The target was a tail fiber assembly protein from Enterobacteriaceae, possibly a single domain of it: GCTFVAPPEDKPTFVTLWNGTEWIYLKDLRGQLAWNTGTREAITILEVGPVPDGYTLKMPGQFDEWNGSAWVKNEEAERAYLIAQADRQKTKLLSAASEQISLLSYAVSSGQA

The starting binder was a nanobody: EVQLVESGGGLVQPGGSLRLSCAASGRTDDLLGLAWFRQAPGQEREFVAGINKVHDTTLYADSVRGRFTNSRDNSKNTLYLQMNSLRAEDTAVYYCAANDYIVVNGFLEPKHWDYWGQGTLVTVSS

At the site, the binder's CDR3 formed backbone hydrogen bonds with the target strand carrying Trp23, Ile24 and Tyr25. CDR2 lay against target Lys11, Phe14 and Tyr25, and CDR1 reached Val51, Thr56 and Leu57. Numbering runs sequentially along each chain, without an antibody scheme. All structures and binding effects described here were computed, not measured.

The first variant was Leu32Ile + Val103Leu. Binder Leu32 had rested on target Phe14 and Leu26, and Val103 on Glu22 and Ile24. After these swaps, predicted affinity was far lower, and no reliable pose emerged. Both swaps preserved hydrophobicity, so altered branching may have spoiled the fit.

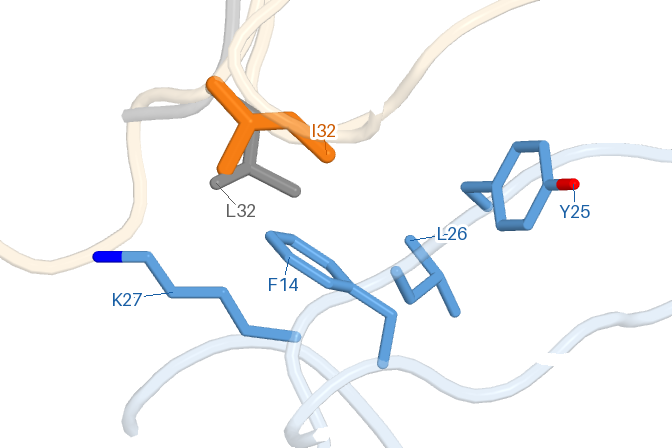
Leu32Ile near target Phe14 and Leu26, with the old side chain gray, the new one orange and target residues blue. In every panel, a dashed line is a polar contact in that particular model; the text follows the consensus of the predictions, so the two can differ.

His55Phe + Val103Thr replaced a histidine touching target Tyr25 and the valine over Glu22 and Ile24. With this pair, affinity was expected to stay put, and it was not kept. Phe55 added contact with target Lys11, while Thr103 retained the valine's partners, probably because the two have similar shapes.

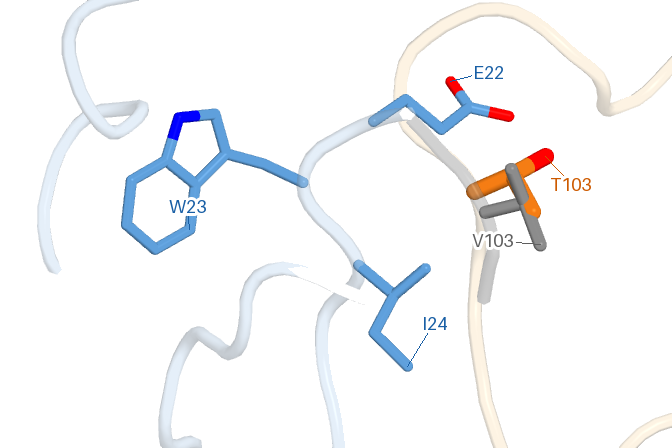
Val103Thr beside target Glu22, Trp23 and Ile24.

His55Phe + Ile102Phe repeated the histidine swap and changed a residue bonded through its backbone to target Tyr25. For this variant, predicted affinity stayed level, and the starting binder remained the working design. Phe102 kept the bond and leaned on Tyr25, and Phe55 also reached target Glu9 and Lys11, but binder Val54 lost Lys11. The extra contact brought no evident benefit.

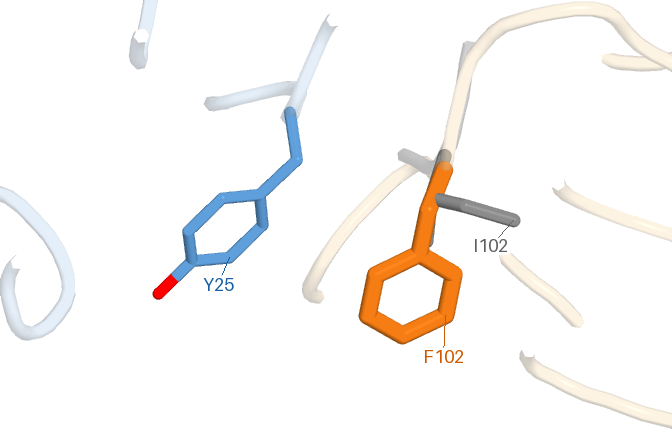
Ile102Phe beside target Tyr25.

Lys53Gly + Asn105Arg altered binder residues that only grazed target Phe14 and Glu22, respectively. Modelled binding improved, and this became the working design. Both new residues remained peripheral, but binder Leu32 gained contact with target Lys27, His55 with Lys11, and Val104 with Ile24. The benefit may have come indirectly, through better seating of the loops.

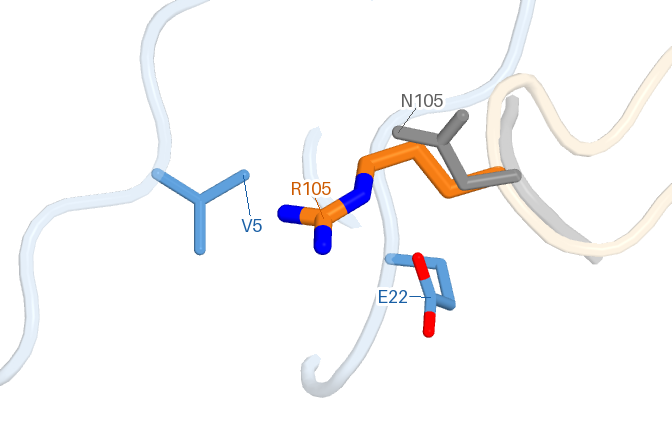
Asn105Arg near target Val5 and Glu22.

Gly53Asp + Tyr101Trp changed the new glycine near target Phe14 and a tyrosine lying on Ile24 and Leu26. The computed outcome was a less stable complex. Trp101 kept the tyrosine's partners, but binder Val103 and Val104 both lost target Ile24. The larger ring may have displaced them, although the aspartate could also have been responsible.

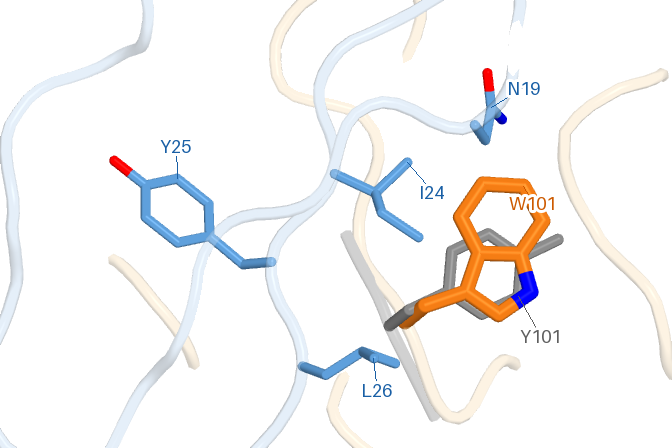
Tyr101Trp beside target Ile24, Tyr25 and Leu26.

Gly26Ala + Tyr101Asp replaced the same tyrosine and a glycine whose backbone now bonded to target Ser69. When these went into the binder, predicted affinity fell sharply, leaving no dependable pose. A carboxylate would suit the hydrophobic Ile24 and Leu26 poorly, and alanine might have restricted the CDR1 backbone.

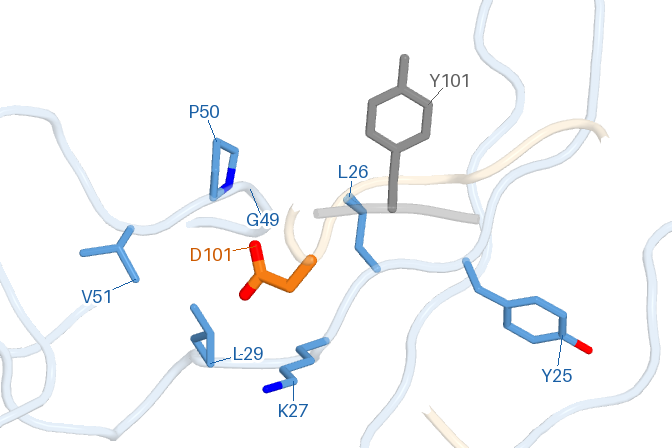
Tyr101Asp laid onto the earlier pose, near target Tyr25, Leu26 and Pro50.

Gly26Ser + Val104Asp involved that glycine and a valine that contacted target Pro8, Trp23, Ile24 and Tyr25 and shared a backbone bond with Trp23. After the swaps, computed affinity was much lower, and the binder could not be placed with confidence. Burying a charge among those nonpolar groups was probably costly, though the serine's share was unknown.

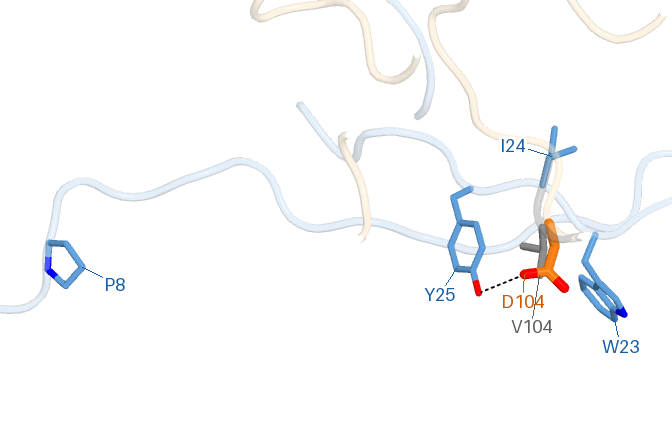
Val104Asp among target Pro8, Trp23, Ile24 and Tyr25.

Val54Leu + Tyr101Leu changed the valine against target Lys11, Phe14 and Tyr25, and the tyrosine on Ile24 and Leu26. With both present, affinity was expected to decrease steeply, and no convincing pose was found. Hydrophobicity alone was apparently insufficient, and the longer side chain at 54 may have crowded its site.

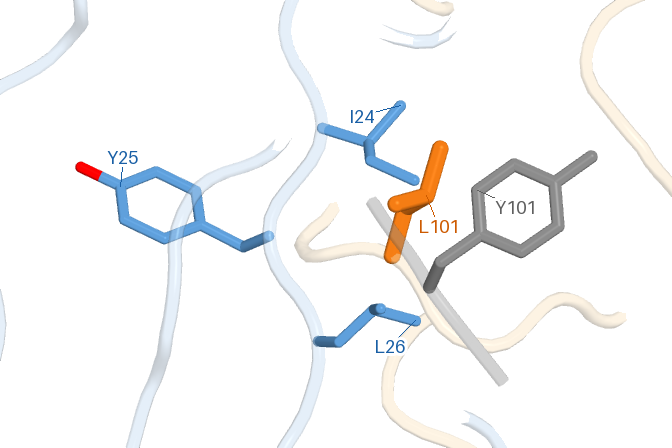
Tyr101Leu laid onto the earlier pose, beside target Ile24, Tyr25 and Leu26.

Leu31Pro + Val103Asp replaced a leucine that brushed target Lys27 and the valine on Glu22 and Ile24. For this variant, predicted affinity dropped far below the working design's, and the pose was uncertain. Aspartate might have been repelled by target Glu22, or proline might have distorted CDR1.

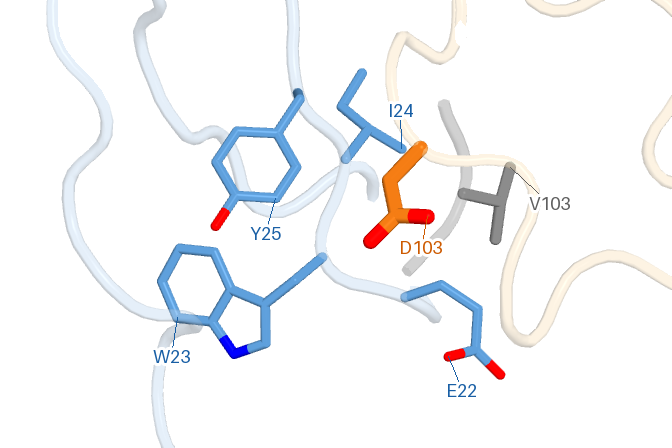
Val103Asp laid onto the earlier pose, near target Glu22 and Ile24.

Arg27Tyr + Ile102Val + Leu108Asp changed an arginine resting on target Val51, the isoleucine bonded to Tyr25, and a leucine with no lasting target contact. Modelled binding deteriorated. Val102 kept the backbone bond, but Tyr27 and Asp108 found no steady partner. Binder Asp30 traded target Val51 for a salt bridge with Lys27, and Gly26 lost Ser69, suggesting that CDR1 had shifted unfavorably.

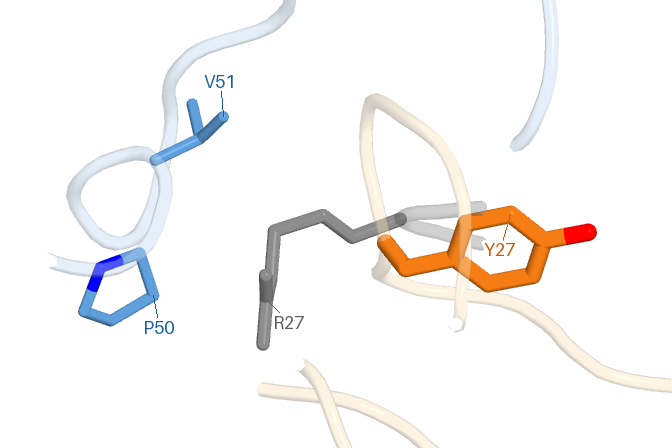
Arg27Tyr near target Pro50 and Val51.

Asp30Leu + Leu32Phe replaced an aspartate hydrogen bonded to the backbone of target Val51 and the leucine on Phe14, Leu26 and Lys27. The predicted effect was to destabilize the complex. Leu30 lay on target Lys27, Leu29 and Leu57, while Phe32 no longer touched Leu26. The new packing may not have repaid the lost hydrogen bond.

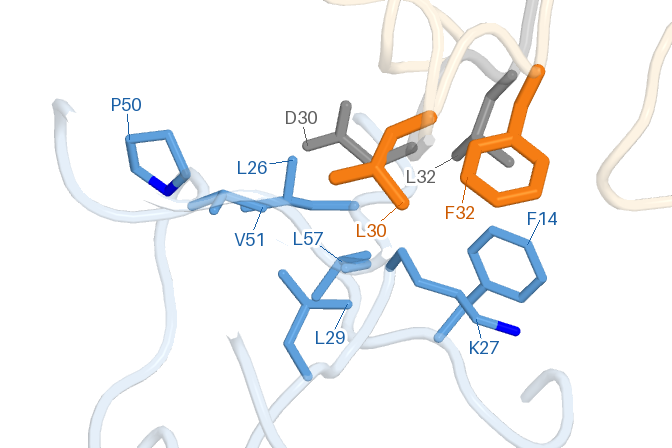
Asp30Leu and Leu32Phe among target Phe14, Leu26, Lys27, Val51 and Leu57.

Arg27Lys + Asp29Asn + Val104Ser altered the arginine on target Val51, an aspartate hydrogen bonded to Lys27, Thr56 and Leu57, and the valine on Pro8, Trp23 and their neighbors. When these were introduced, computed affinity fell heavily, with no trustworthy pose. Serine offered less nonpolar surface, and asparagine removed a negative charge beside target Lys58. Either could have mattered.

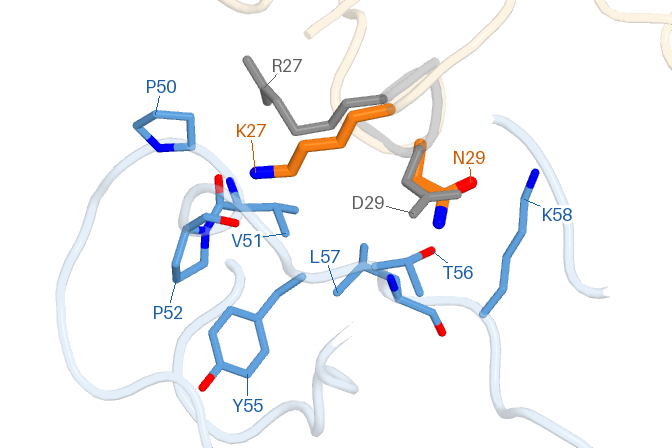
Asp29Asn and Arg27Lys laid onto the earlier pose, near target Val51, Thr56, Leu57 and Lys58.

Gly26Pro + Leu32Phe revisited the glycine at target Ser69 and the leucine on Phe14, Leu26 and Lys27. After this pair, predicted affinity was far lower, and no pose was credible. Phe32 had previously allowed a pose, which cast suspicion on proline, with its constrained backbone and missing amide hydrogen.

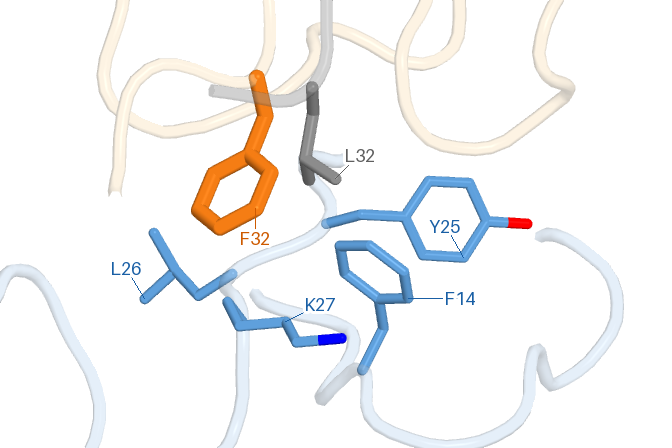
Leu32Phe near target Phe14, Leu26 and Lys27.

His55Glu + Asp100Lys + Ile102Val changed the histidine, now on target Lys11, an aspartate skimming Leu26 and Pro50, and the isoleucine bonded to Tyr25. With these swaps, affinity was expected to increase, and all three entered the working design. Glu55 formed a salt bridge with target Lys11, Lys100 stayed marginal, and Val102 kept the backbone bond. The charge pair was a plausible cause, though it was not isolated.

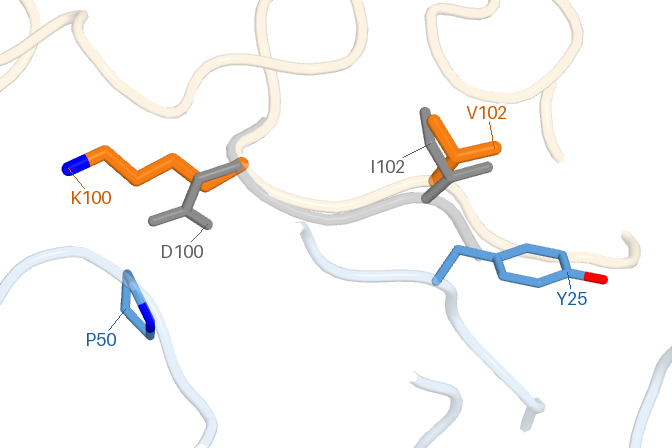
Ile102Val and Asp100Lys near target Tyr25 and Pro50.

Arg27Tyr + Glu109Asp replaced an arginine now bonded to the backbone of target Val51 and Pro52 and paired with Asp53, plus a glutamate without steady target contact. For this variant, predicted affinity rose, and it became the working design. Tyr27 hydrogen bonded to target Thr37 and nestled against Gly54, Tyr55 and Trp66, while Asp109 stayed off the interface. The ring's fit probably helped, but its earlier lack of partners suggested a dependence on the surrounding sequence.

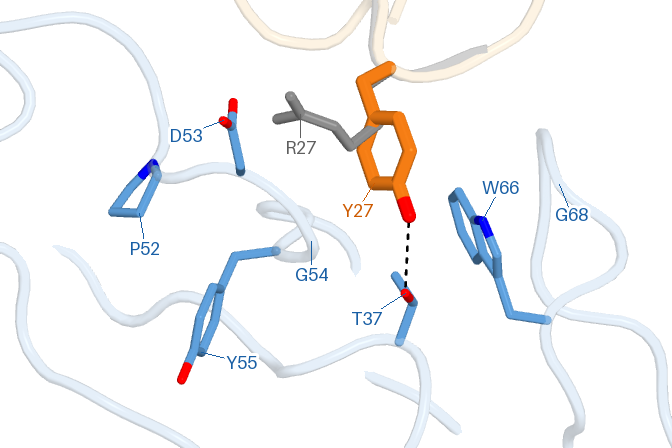
Arg27Tyr among target Thr37, Gly54, Tyr55 and Trp66.

Tyr101Val + Arg105His changed the tyrosine on target Ile24 and Leu26 and the arginine at the edge of Glu22. Modelled binding remained comparable, and neither swap was kept. Val101 touched only Ile24, but binder Val103 and His112 gained target Glu22, and Val104 regained Ile24, perhaps in compensation. An aromatic ring at 101 thus seemed dispensable here.

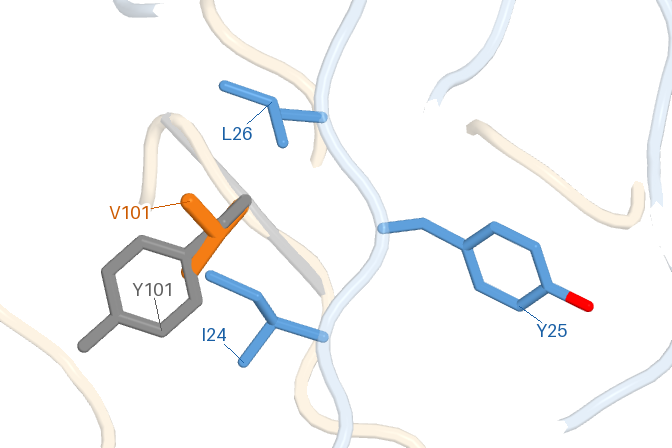
Tyr101Val beside target Ile24, Tyr25 and Leu26.

Leu31Trp + His112Lys replaced residues in light contact with target Lys27 and Glu22, respectively. The computed result was a greatly destabilized complex. Lys112 made a salt bridge with Glu22, but Trp31 found no steady partner, binder Gly26 lost target Ser69, and Tyr27 lost Thr37. The bulky tryptophan may have disturbed CDR1 by more than the new charge pair could offset.

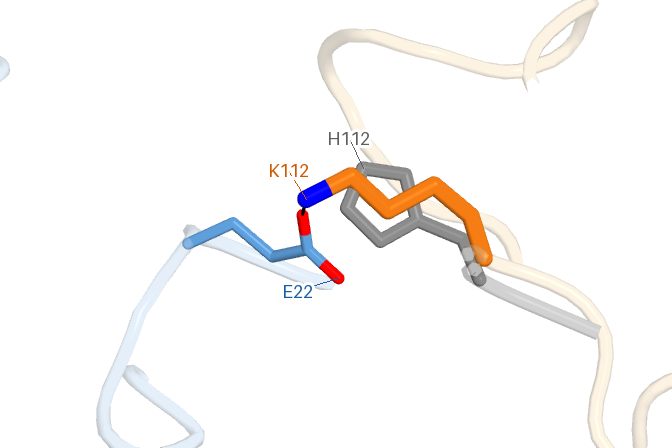
His112Lys beside target Glu22.

The best design overall carried Arg27Tyr + Lys53Gly + His55Glu + Asp100Lys + Ile102Val + Asn105Arg + Glu109Asp. It was predicted to bind far better than the starting nanobody, with moderate confidence in its interface.

Its sequence was: EVQLVESGGGLVQPGGSLRLSCAASGYTDDLLGLAWFRQAPGQEREFVAGINGVEDTTLYADSVRGRFTNSRDNSKNTLYLQMNSLRAEDTAVYYCAANKYVVVRGFLDPKHWDYWGQGTLVTVSS

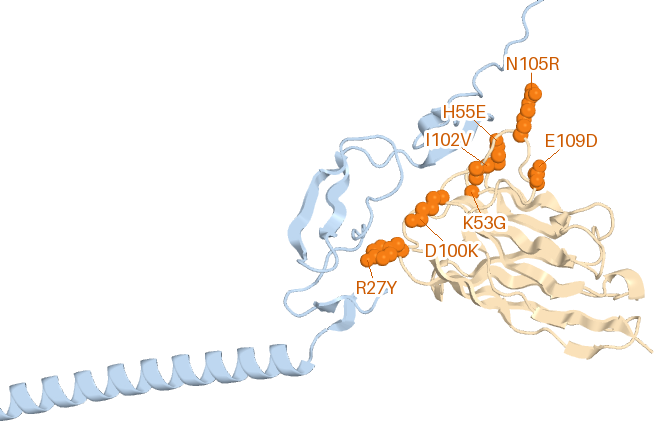
The final complex, with the target pale blue, the binder pale orange and side chains that differ from the start as orange spheres.

The predictions favored a binder whose CDR3 backbone paired with target Tyr25 and Trp23 through positions 102 and 104. Position 102 accepted several hydrophobic side chains, whereas 104 fared best as valine. Position 103 suited a compact, branched residue, valine or threonine, and 101 accommodated tyrosine or valine over target Ile24. Binder Leu32 and Val54 covered target Phe14, and Glu55 complemented Lys11. In CDR1, the favored arrangement was Gly26 at target Ser69, Tyr27 against Thr37 and Trp66, Asp29 bonding to Thr56, Leu57 and Lys58, and Asp30 bonding to Val51.

The predictions disfavored variants with aspartate at 101, 103 or 104, serine at 104, proline or tryptophan at 31, or replacements for Gly26, Leu32 or Val54. Since every swap had companions, these were cautions about combinations, and no single residue's effect was established.